# Tuning a nanobody against phosphoglycolate phosphatase

The starting design is a 118-residue nanobody set against phosphoglycolate phosphatase from Rhodobacterales.

Target: MPVDAFLFDKDGTLFDFSETWNTWAADMLAQLSQGDAARAEAMAEAISFDLDQQSFRADSMVIAGTNGEVAAVLAPFVTQMKEAELERFLAQSAASAALSEAVPLADFLDGLLARGKVLGVMTNDAEVSAISQLERSGVLDRFAFVAGFDSGHGAKPDADPLLAFCAAAGVAPERTAMVGDSLHDLIAGAAAGMTRIGVLTGMAEHSDLAPHADVVLPHIGHIPDWLDR

Starting nanobody: QVQLQESGGGLVQAGGSLRLSCAASGYTIEYFAMGWYRQAPGKEREFVAAILLDGSTYYADSVKGRFTISRDNAKNTVYLQMNSLKPEDTAVYYCAALDVFPSRRTYWGQGTQVTVSS

Here is the predicted structure of the unmutated complex.
């Protein structure tokens, strides 16, 4: 099917969310352990972070938890500050963390625009967060459509926000690709009648995505080659 | 756990003003994106205003120029100053902590009723 438009998920698709989180965790554990290797190991185990791999295990409470919950778990190991101070430290360090682009985004998006493609973003995050992240990456103006859970179109896995993109951009769903890293992206794409492109820059594995995707790519940077097939 | 409590709602005549407050307890709002949403009877909850960590503010087109979001980190409180109120501003107003790291969930207050009479 020819594709005239691409609708991207944000986290795990345009940005490599696991890399951002892994880097943040490695840095904060190094700071909080103050050079005590045994303390660093105990803290990492408490949040299911693998110090050798420098990555979270899939069952980490950090991925699903709040800063307060993470602070409560780590507080027994962090005697240099009170739990409330630890929570503030975690929140501030996370807010300052550099976002890892899945590819050099400006070059990638400009390449698709040069091919005449219409581009959009649909995230289950707040719209203002998406706008802010895309502005900081210098790419907001490449998108004809940016929507969050609060944009008035509903949320994935419903088709409605995807169809809202098509209406706003003047493109047919059957000539549109939904690009995402999770099942709710691909389920929404199927419900909208779109081509479904899975990417591996989120937490899902190939075996999770493949039954629900027309193609699974290592990352969005493979889309131009996929278009030329 | 994030707890948010709105106050300052009530009945006001068209053209009037109200200031809503959202007090957070147990957590520091300085490190969250904070927002105001509203829900009129029979309608879906809609975005009104947000203030991000860097102080940037965003507004729905329907309230731009009339409403101002702000925060006072010392009081752990977010405000919505609502001026030039119209009957169509009538709704329950909700404070929200947006995309709270690491789970990226949104946490909601209980809501406060604003009624604008003609």
């Amino acid at each position: 099917m020819p594709v005239d438009a691409f609708l991207f998920d944000k986290d795990g698709t345009l940005f490599d969310f696991s890399e951002t989180w892994n880097t943040w965790a490695a840095d904060m554990l190094a700071q909080l352990s103050q050079g005590d290797a045994a303390r660093a190991e105990a803290m990492a185990e408490a949040i299911s972070f693998d110090l050798d791999q420098q990555s979270f295990r899939a069952d980490s409470m950090v991925i699903a938890g709040t800063n307060g919950e993470v602070a409560a778990v780590l507080a027994p190991f962090v005697t240099q500050m009170k739990e409330a101070e630890l929570e503030r430290f975690l929140a501030q360090s996370a807010a300052s963390a550099a976002l890892s682009e899945a590819v050099p985004l400006a070059d990638f998006l400009d390449g698709l625009l040069a091919r005449g493609k219409v581009l959009g973003v649909m995230t289950n995050d707040a719209e203002v967060s998406a706008i802010s992240q895309l502005e900081r990456s210098g790419v907001l103006d490449r998108f004809a459509f940016v929507a969050g859970f609060d944009s008035g179109h509903g949320a994935k896995p419903d088709a409605d926000p995807l169809l809202a993109f098509c209406a706003a951009a003047g493109v047919a769903p059957e000539r549109t690709a939904m690009v995402g890293d999770s099942l709710h992206d691909l389920i929404a794409g199927a419900a909208a009648g779109m081509t479904r492109i899975g990417v591996l820059t989120g937490m899902a594995e190939h075996s999770d995505l493949a039954p629900h995707a027309d193609v699974v790519l290592p990352h969005i940077g493979h889309i131009p080659d996929w278009l030329d097939r | 756990q994030v707890q948010l409590q709105e106050s300052g709602g009530g009945l006001v005549q068209a053209g009037g003003s109200l200031r809503l407050s959202c007090a957070a307890s147990g957590y520091t709002i300085e490190y969250f994106a904070m927002g105001w949403y509203r829900q009129a009877p029979g309608k879906e909850r809609e975005f009104v205003a947000a203030i991000l960590l860097d102080g940037s503010t965003y507004y729905a087109d329907s309230v731009k120029g009339r409403f101002t979001i702000s925060r006072d980190n010392a009081k752990n409180t977010v405000y919505l100053q609502m001026n030039s109120l119209k009957p169509e501003d009538t709704a329950v107003y909700y404070c929200a902590a947006l995309d709270v790291f690491p789970s990226r969930r949104t946490y909601w207050g209980q809501g406060t009723q604003v009624t604008v009479s003609s």

Numbering runs sequentially along each chain, with no antibody scheme. CDR3 makes much of the contact: its F101 lies against target W21 and W24, and its R104 forms salt bridges with target D11 and D125. CDR1 rests on the target helix carrying R88 and A91, CDR2 covers target V128, and framework Y37 hydrogen-bonds to target D150.

All structures here are modelled, and every effect on binding is computed from how a structure predictor rates the interface. Each mutant is built on, and compared with, the best design so far, called the template. Swaps are always in the nanobody.

1. G26N/F101Y/Y107F. G26 grazes target E87, F101 sits against target W21, W24 and A94, and Y107 touches target T66. Predicted affinity falls sharply, and the mutant cannot be placed reliably. A hydroxyl at 101 may suit those nonpolar neighbors poorly, but any of the swaps could be responsible.

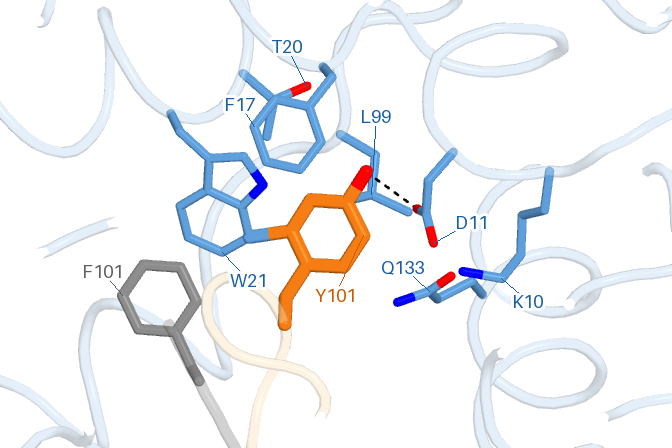
F101Y near target F17, T20 and W21, with the old side chain gray, the new one orange and target residues blue. Throughout, dashed lines are the polar contacts of just the one model drawn; the text goes by what most predictions agree on, which may be fewer bonds.

2. L53I/D99E. L53 in CDR2 leans on target A95, while D99 in CDR3 hydrogen-bonds to target S129 and the backbone of A126. The result is a predicted loss. I53 only brushes A95, E99 merely skims target T66 and N67, and R104 loses its salt bridge to target D125. The longer acid may be displacing CDR3.

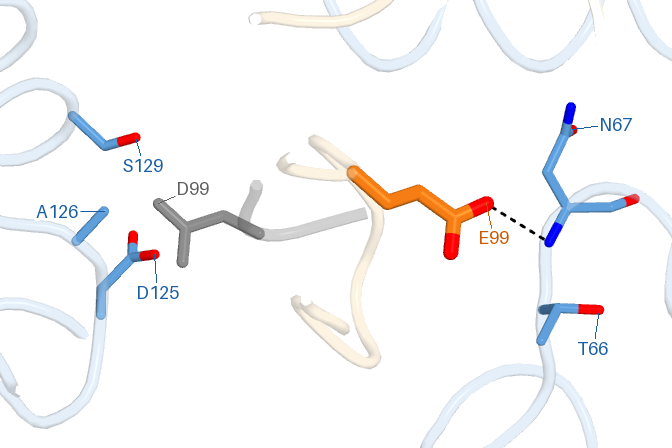
D99E with target T66, N67, D125, A126 and S129.

3. F101Y/P102G/R104Y. These CDR3 swaps replace the phenyl ring beside the target's tryptophans, the proline lying along target V62 and G65 to N67, and the arginine paired with target D11 and D125. A large predicted loss follows, with no dependable pose. Glycine could loosen the loop, and tyrosine cannot form arginine's salt bridges.

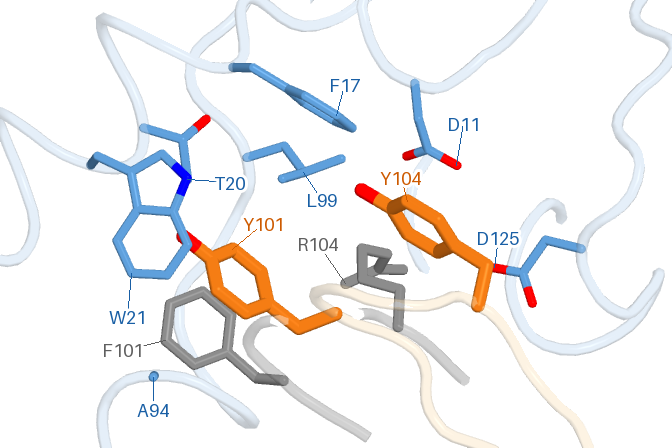
F101Y and R104Y with target D11, F17, W21 and D125.

4. Y31L/Y58L. Y31 in CDR1 covers target A91 and Q92, and Y58 in CDR2 touches target V128 and hydrogen-bonds to E135. Predicted affinity drops steeply, leaving the binding mode uncertain. Leucine cannot make the bond to E135, which may be part of the cost.

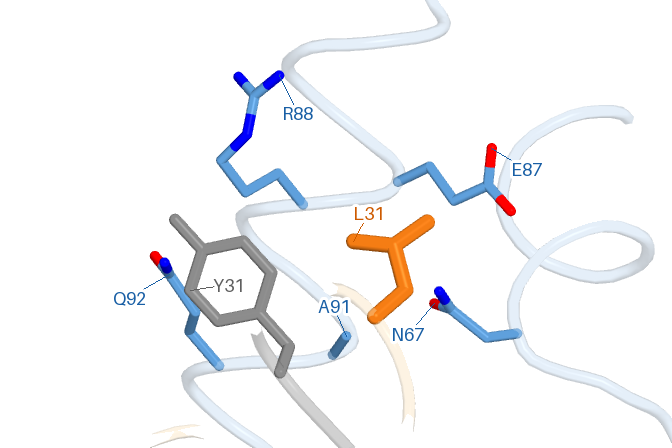
Y31L with target R88, A91 and Q92.

5. F32W/L53G/F101S. F32 in CDR1 just reaches target N67, L53 meets target A95, and F101 contacts target W21, W24 and A94. Together they give a predicted loss. W32 finds target A91, A94 and A95, but G53 makes no lasting contact and S101 keeps only W21. The added tryptophan probably cannot repay the nonpolar surface removed elsewhere.

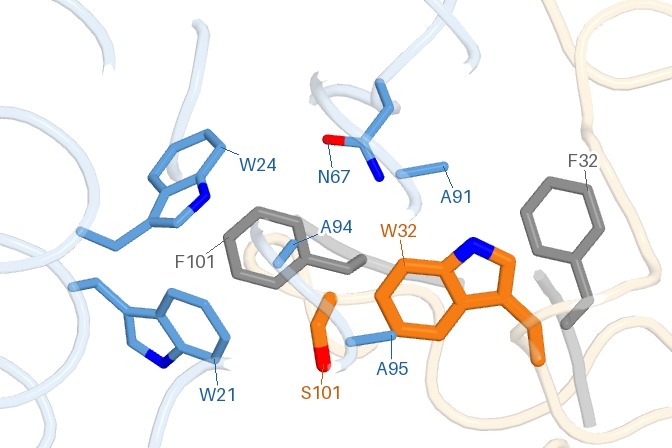
F101S and F32W with target W21, W24, A91, A94 and A95.

6. L52N/S103Y. L52 rests on target V128, and S103 nestles against target A64 and G65, hydrogen-bonding to the latter's backbone. Predicted affinity falls a long way, and no trustworthy pose emerges. Asparagine is a polar partner for valine, and tyrosine may be too big for a spot so close to the target's backbone.

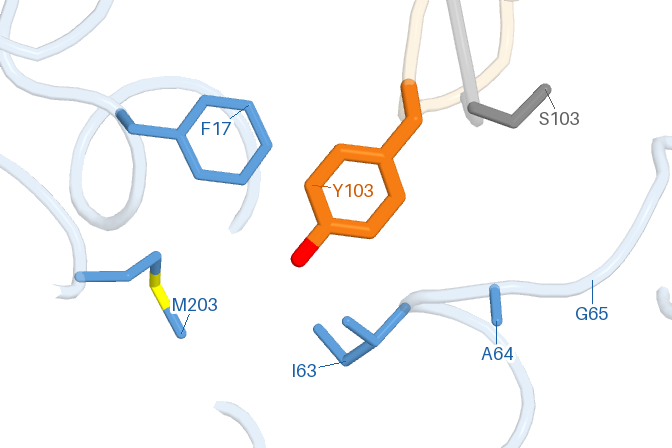
S103Y with target I63, A64 and G65.

7. Y58F/T106Y. Y58 offers its hydroxyl to target E135, and T106 in CDR3 touches target F149. This is a large predicted loss, with the nanobody's placement unresolved. Both mutants that remove the Y58 hydroxyl fare poorly, hinting that it matters, though neither changes Y58 alone.

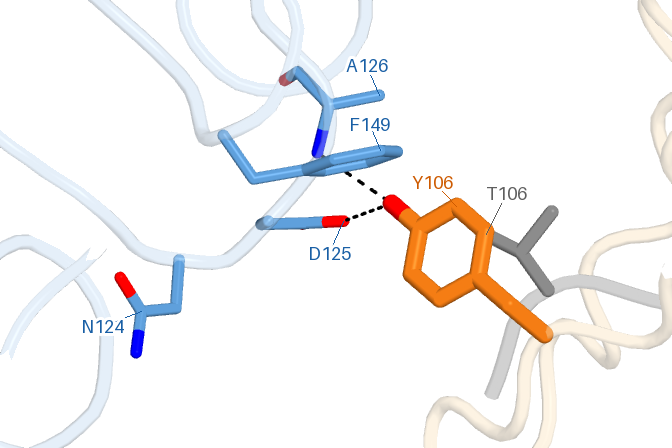
T106Y with target N124, D125, A126 and F149.

8. Y31N/L52I/V100P. Y31 lies over target A91 and Q92, L52 contacts target V128, and V100 in CDR3 has no consistent partner. Predicted affinity rises, and this mutant becomes the template. The pose shifts: N31 meets target R88 and A91, P100 settles on target A91, A94 and A95, and I52 lightly touches target V128 and S132. The nanobody's E30 gains a salt bridge to target R88, and its D99 leaves the like-charged target D125. Better helix coverage and less repulsion could explain the gain, but no one swap can take the credit.

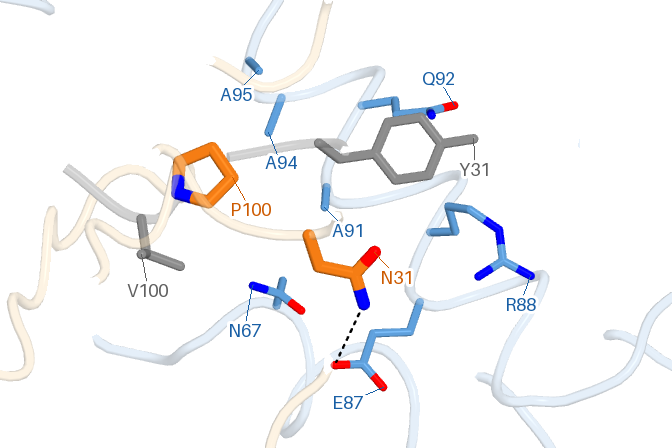
Y31N and V100P with target R88, A91, A94 and A95.

9. N31Y/S103I/R105N. N31 sits against target R88 and A91. In CDR3, S103 hydrogen-bonds to the backbone of target I63 and G65, and R105 to that of A64. Predicted affinity plunges, and the model finds no convincing arrangement. Isoleucine lacks serine's hydroxyl and asparagine lacks arginine's reach, so the hold on that backbone may be lost.

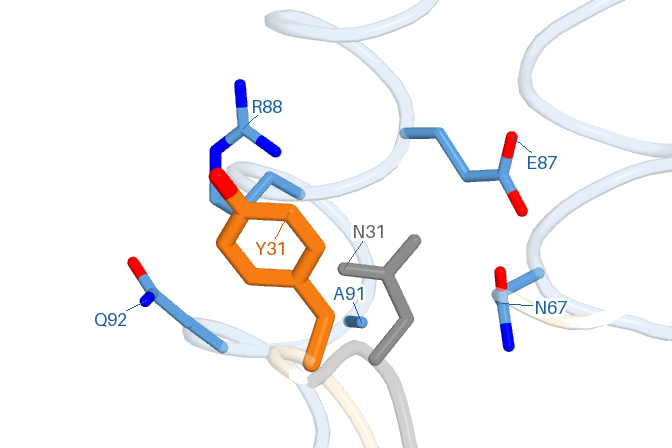
N31Y, laid onto the template's pose, with target R88, A91 and Q92.

10. L53I/L98I. L53 now spans target A91, Q92 and A95, and L98 in CDR3 touches target A126. The pair brings a predicted gain and is carried forward. I53 keeps the same partners, I98 only grazes A126, and D99 trades a hydrogen bond to target N67 for close packing. These contacts do not explain the gain. L53I also appeared in mutant 2, so that loss may reflect D99E or the earlier pose.

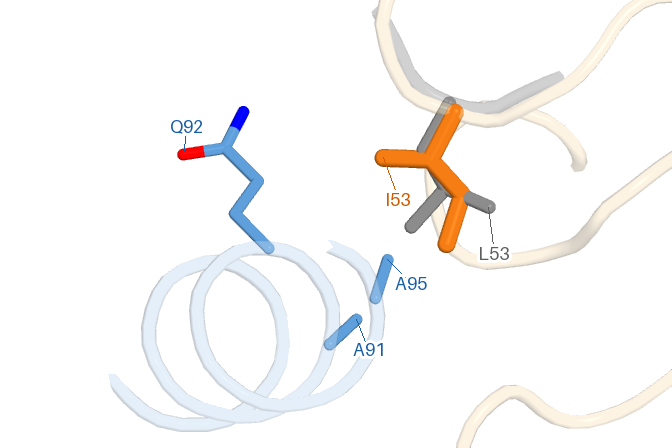
L53I with target A91, Q92 and A95.

11. I98T/P102V. I98 is in light contact with target A126, and P102 fits against target F17, W21 and I63. The predicted loss is large. T98 has no stable contact, while V102 retains proline's partners. The contacts say little here, though proline's rigidity or a nonpolar side chain at 98 may help shape CDR3.

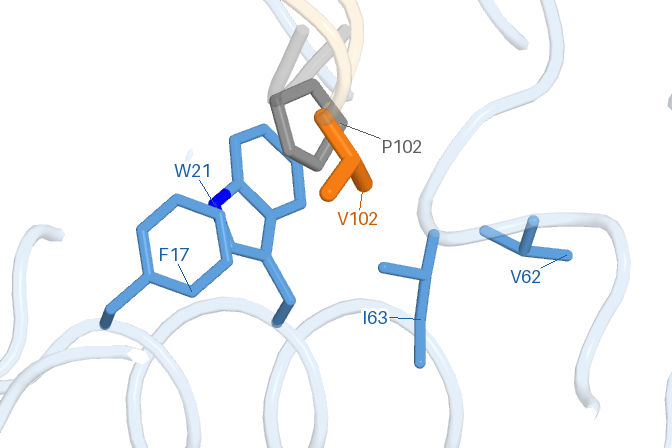
P102V with target F17, W21, V62 and I63.

12. P100D. P100 lies on the target helix at A91 and A95. Predicted affinity falls heavily with this swap alone. D100 keeps only A95, and its neighbors slip too: F101 loses target V62, and P102 loses target I63. An acid is probably a poor match for this alanine surface, and may also unsettle the loop.

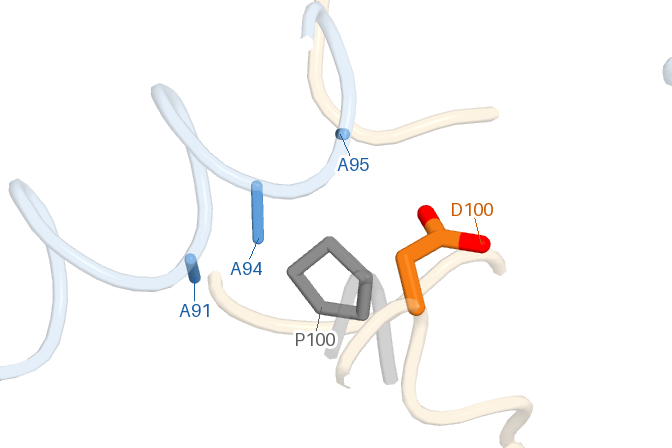
P100D with target A91, A94 and A95.

13. D99Y. D99 tucks against target T66 and N67, hydrogen-bonding to the N67 backbone. The swap produces a large predicted loss and no credible pose. Together with the D99E mutant, it suggests that this position has little room for anything longer than aspartate.

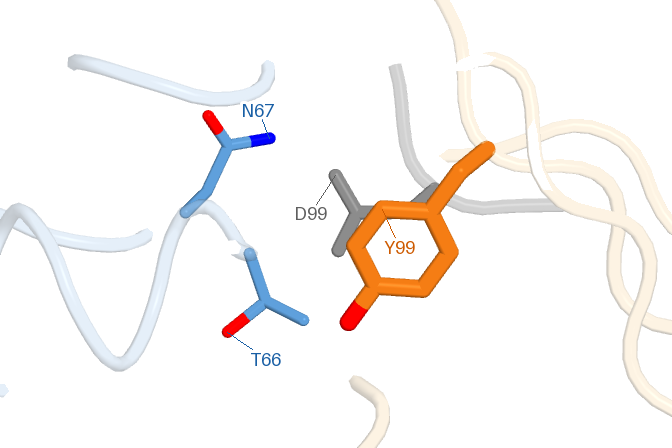
D99Y with target T66 and N67.

14. A50K/R104L. A50 in CDR2 touches target V128, while R104 forms a salt bridge with target D125 and a hydrogen bond with S129. Predicted affinity is much lower. K50 picks up a hydrogen bond to S129, but L104 makes no sustained contact. Losing the charge pair is a likely cost, and lysine may also crowd V128.

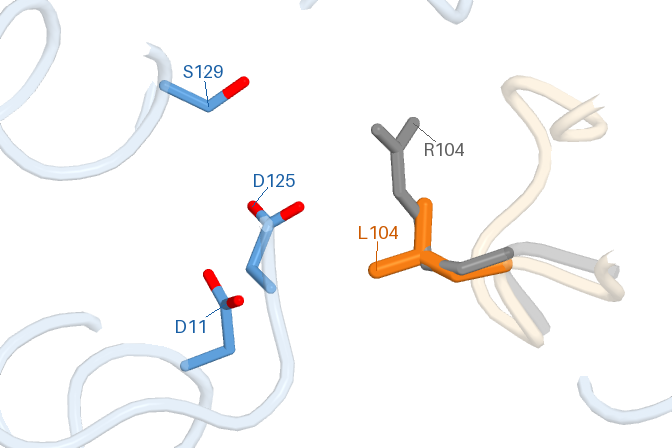
R104L with target D11, D125 and S129.

15. A33Y. A33 in CDR1 has no regular contact with the target. Predicted affinity goes up, and the swap is kept. Y33 reaches target A95 and S129, although framework F47 and W108 lose touch with target V128 and F149, respectively. The ring appears to fill a gap between two helices that alanine left open.

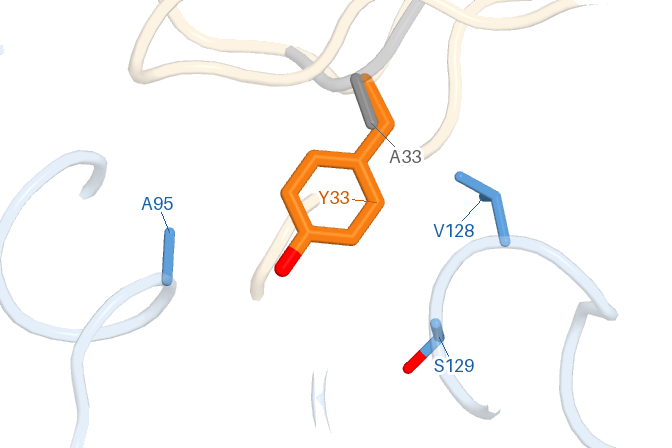
A33Y with target A95, V128 and S129.

The best design is mutant 15, which carries Y31N/A33Y/L52I/L53I/L98I/V100P. Its interface is modelled with confidence, and it shows a large predicted gain over the start.

Final nanobody: QVQLQESGGGLVQAGGSLRLSCAASGYTIENFYMGWYRQAPGKEREFVAAIIIDGSTYYADSVKGRFTISRDNAKNTVYLQMNSLKPEDTAVYYCAAIDPFPSRRTYWGQGTQVTVSS

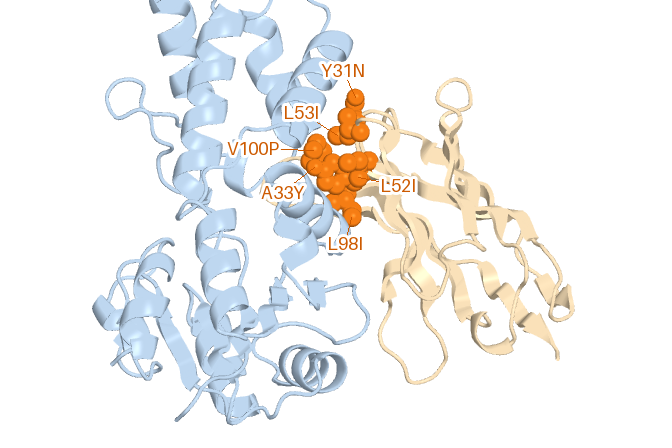
The final complex, with the target pale blue, the nanobody pale orange and side chains that differ from the start as orange spheres.

## What this target wants

The predictions favor a CDR3 with a nonpolar center and polar flanks. F101 sits among target W24, V62, V70, L90 and A94, and P102 meets target F17, W21 and I63. On either side, a short D99, a small S103 and a long R105 bond to the target's backbone between I63 and N67, while R104 supplies a positive charge for target D125.

Along the target helix from R88 to A95, the predictions favor compact nonpolar side chains at nanobody positions 53 and 100, with E30 and N31 as polar partners for R88. A tyrosine at 33 bridges to target S129. Small A50 and aromatic Y58 cover target V128, with Y58 also bonding to target E135, and framework Y37 and F47 hold target D150.

The clearest things to avoid, each tested alone, are an acid at 100 and a bulky ring at 99. Replacing F101, P102, S103, R104 or Y58 also comes with predicted losses every time, but always alongside other swaps, so the case for each is less certain.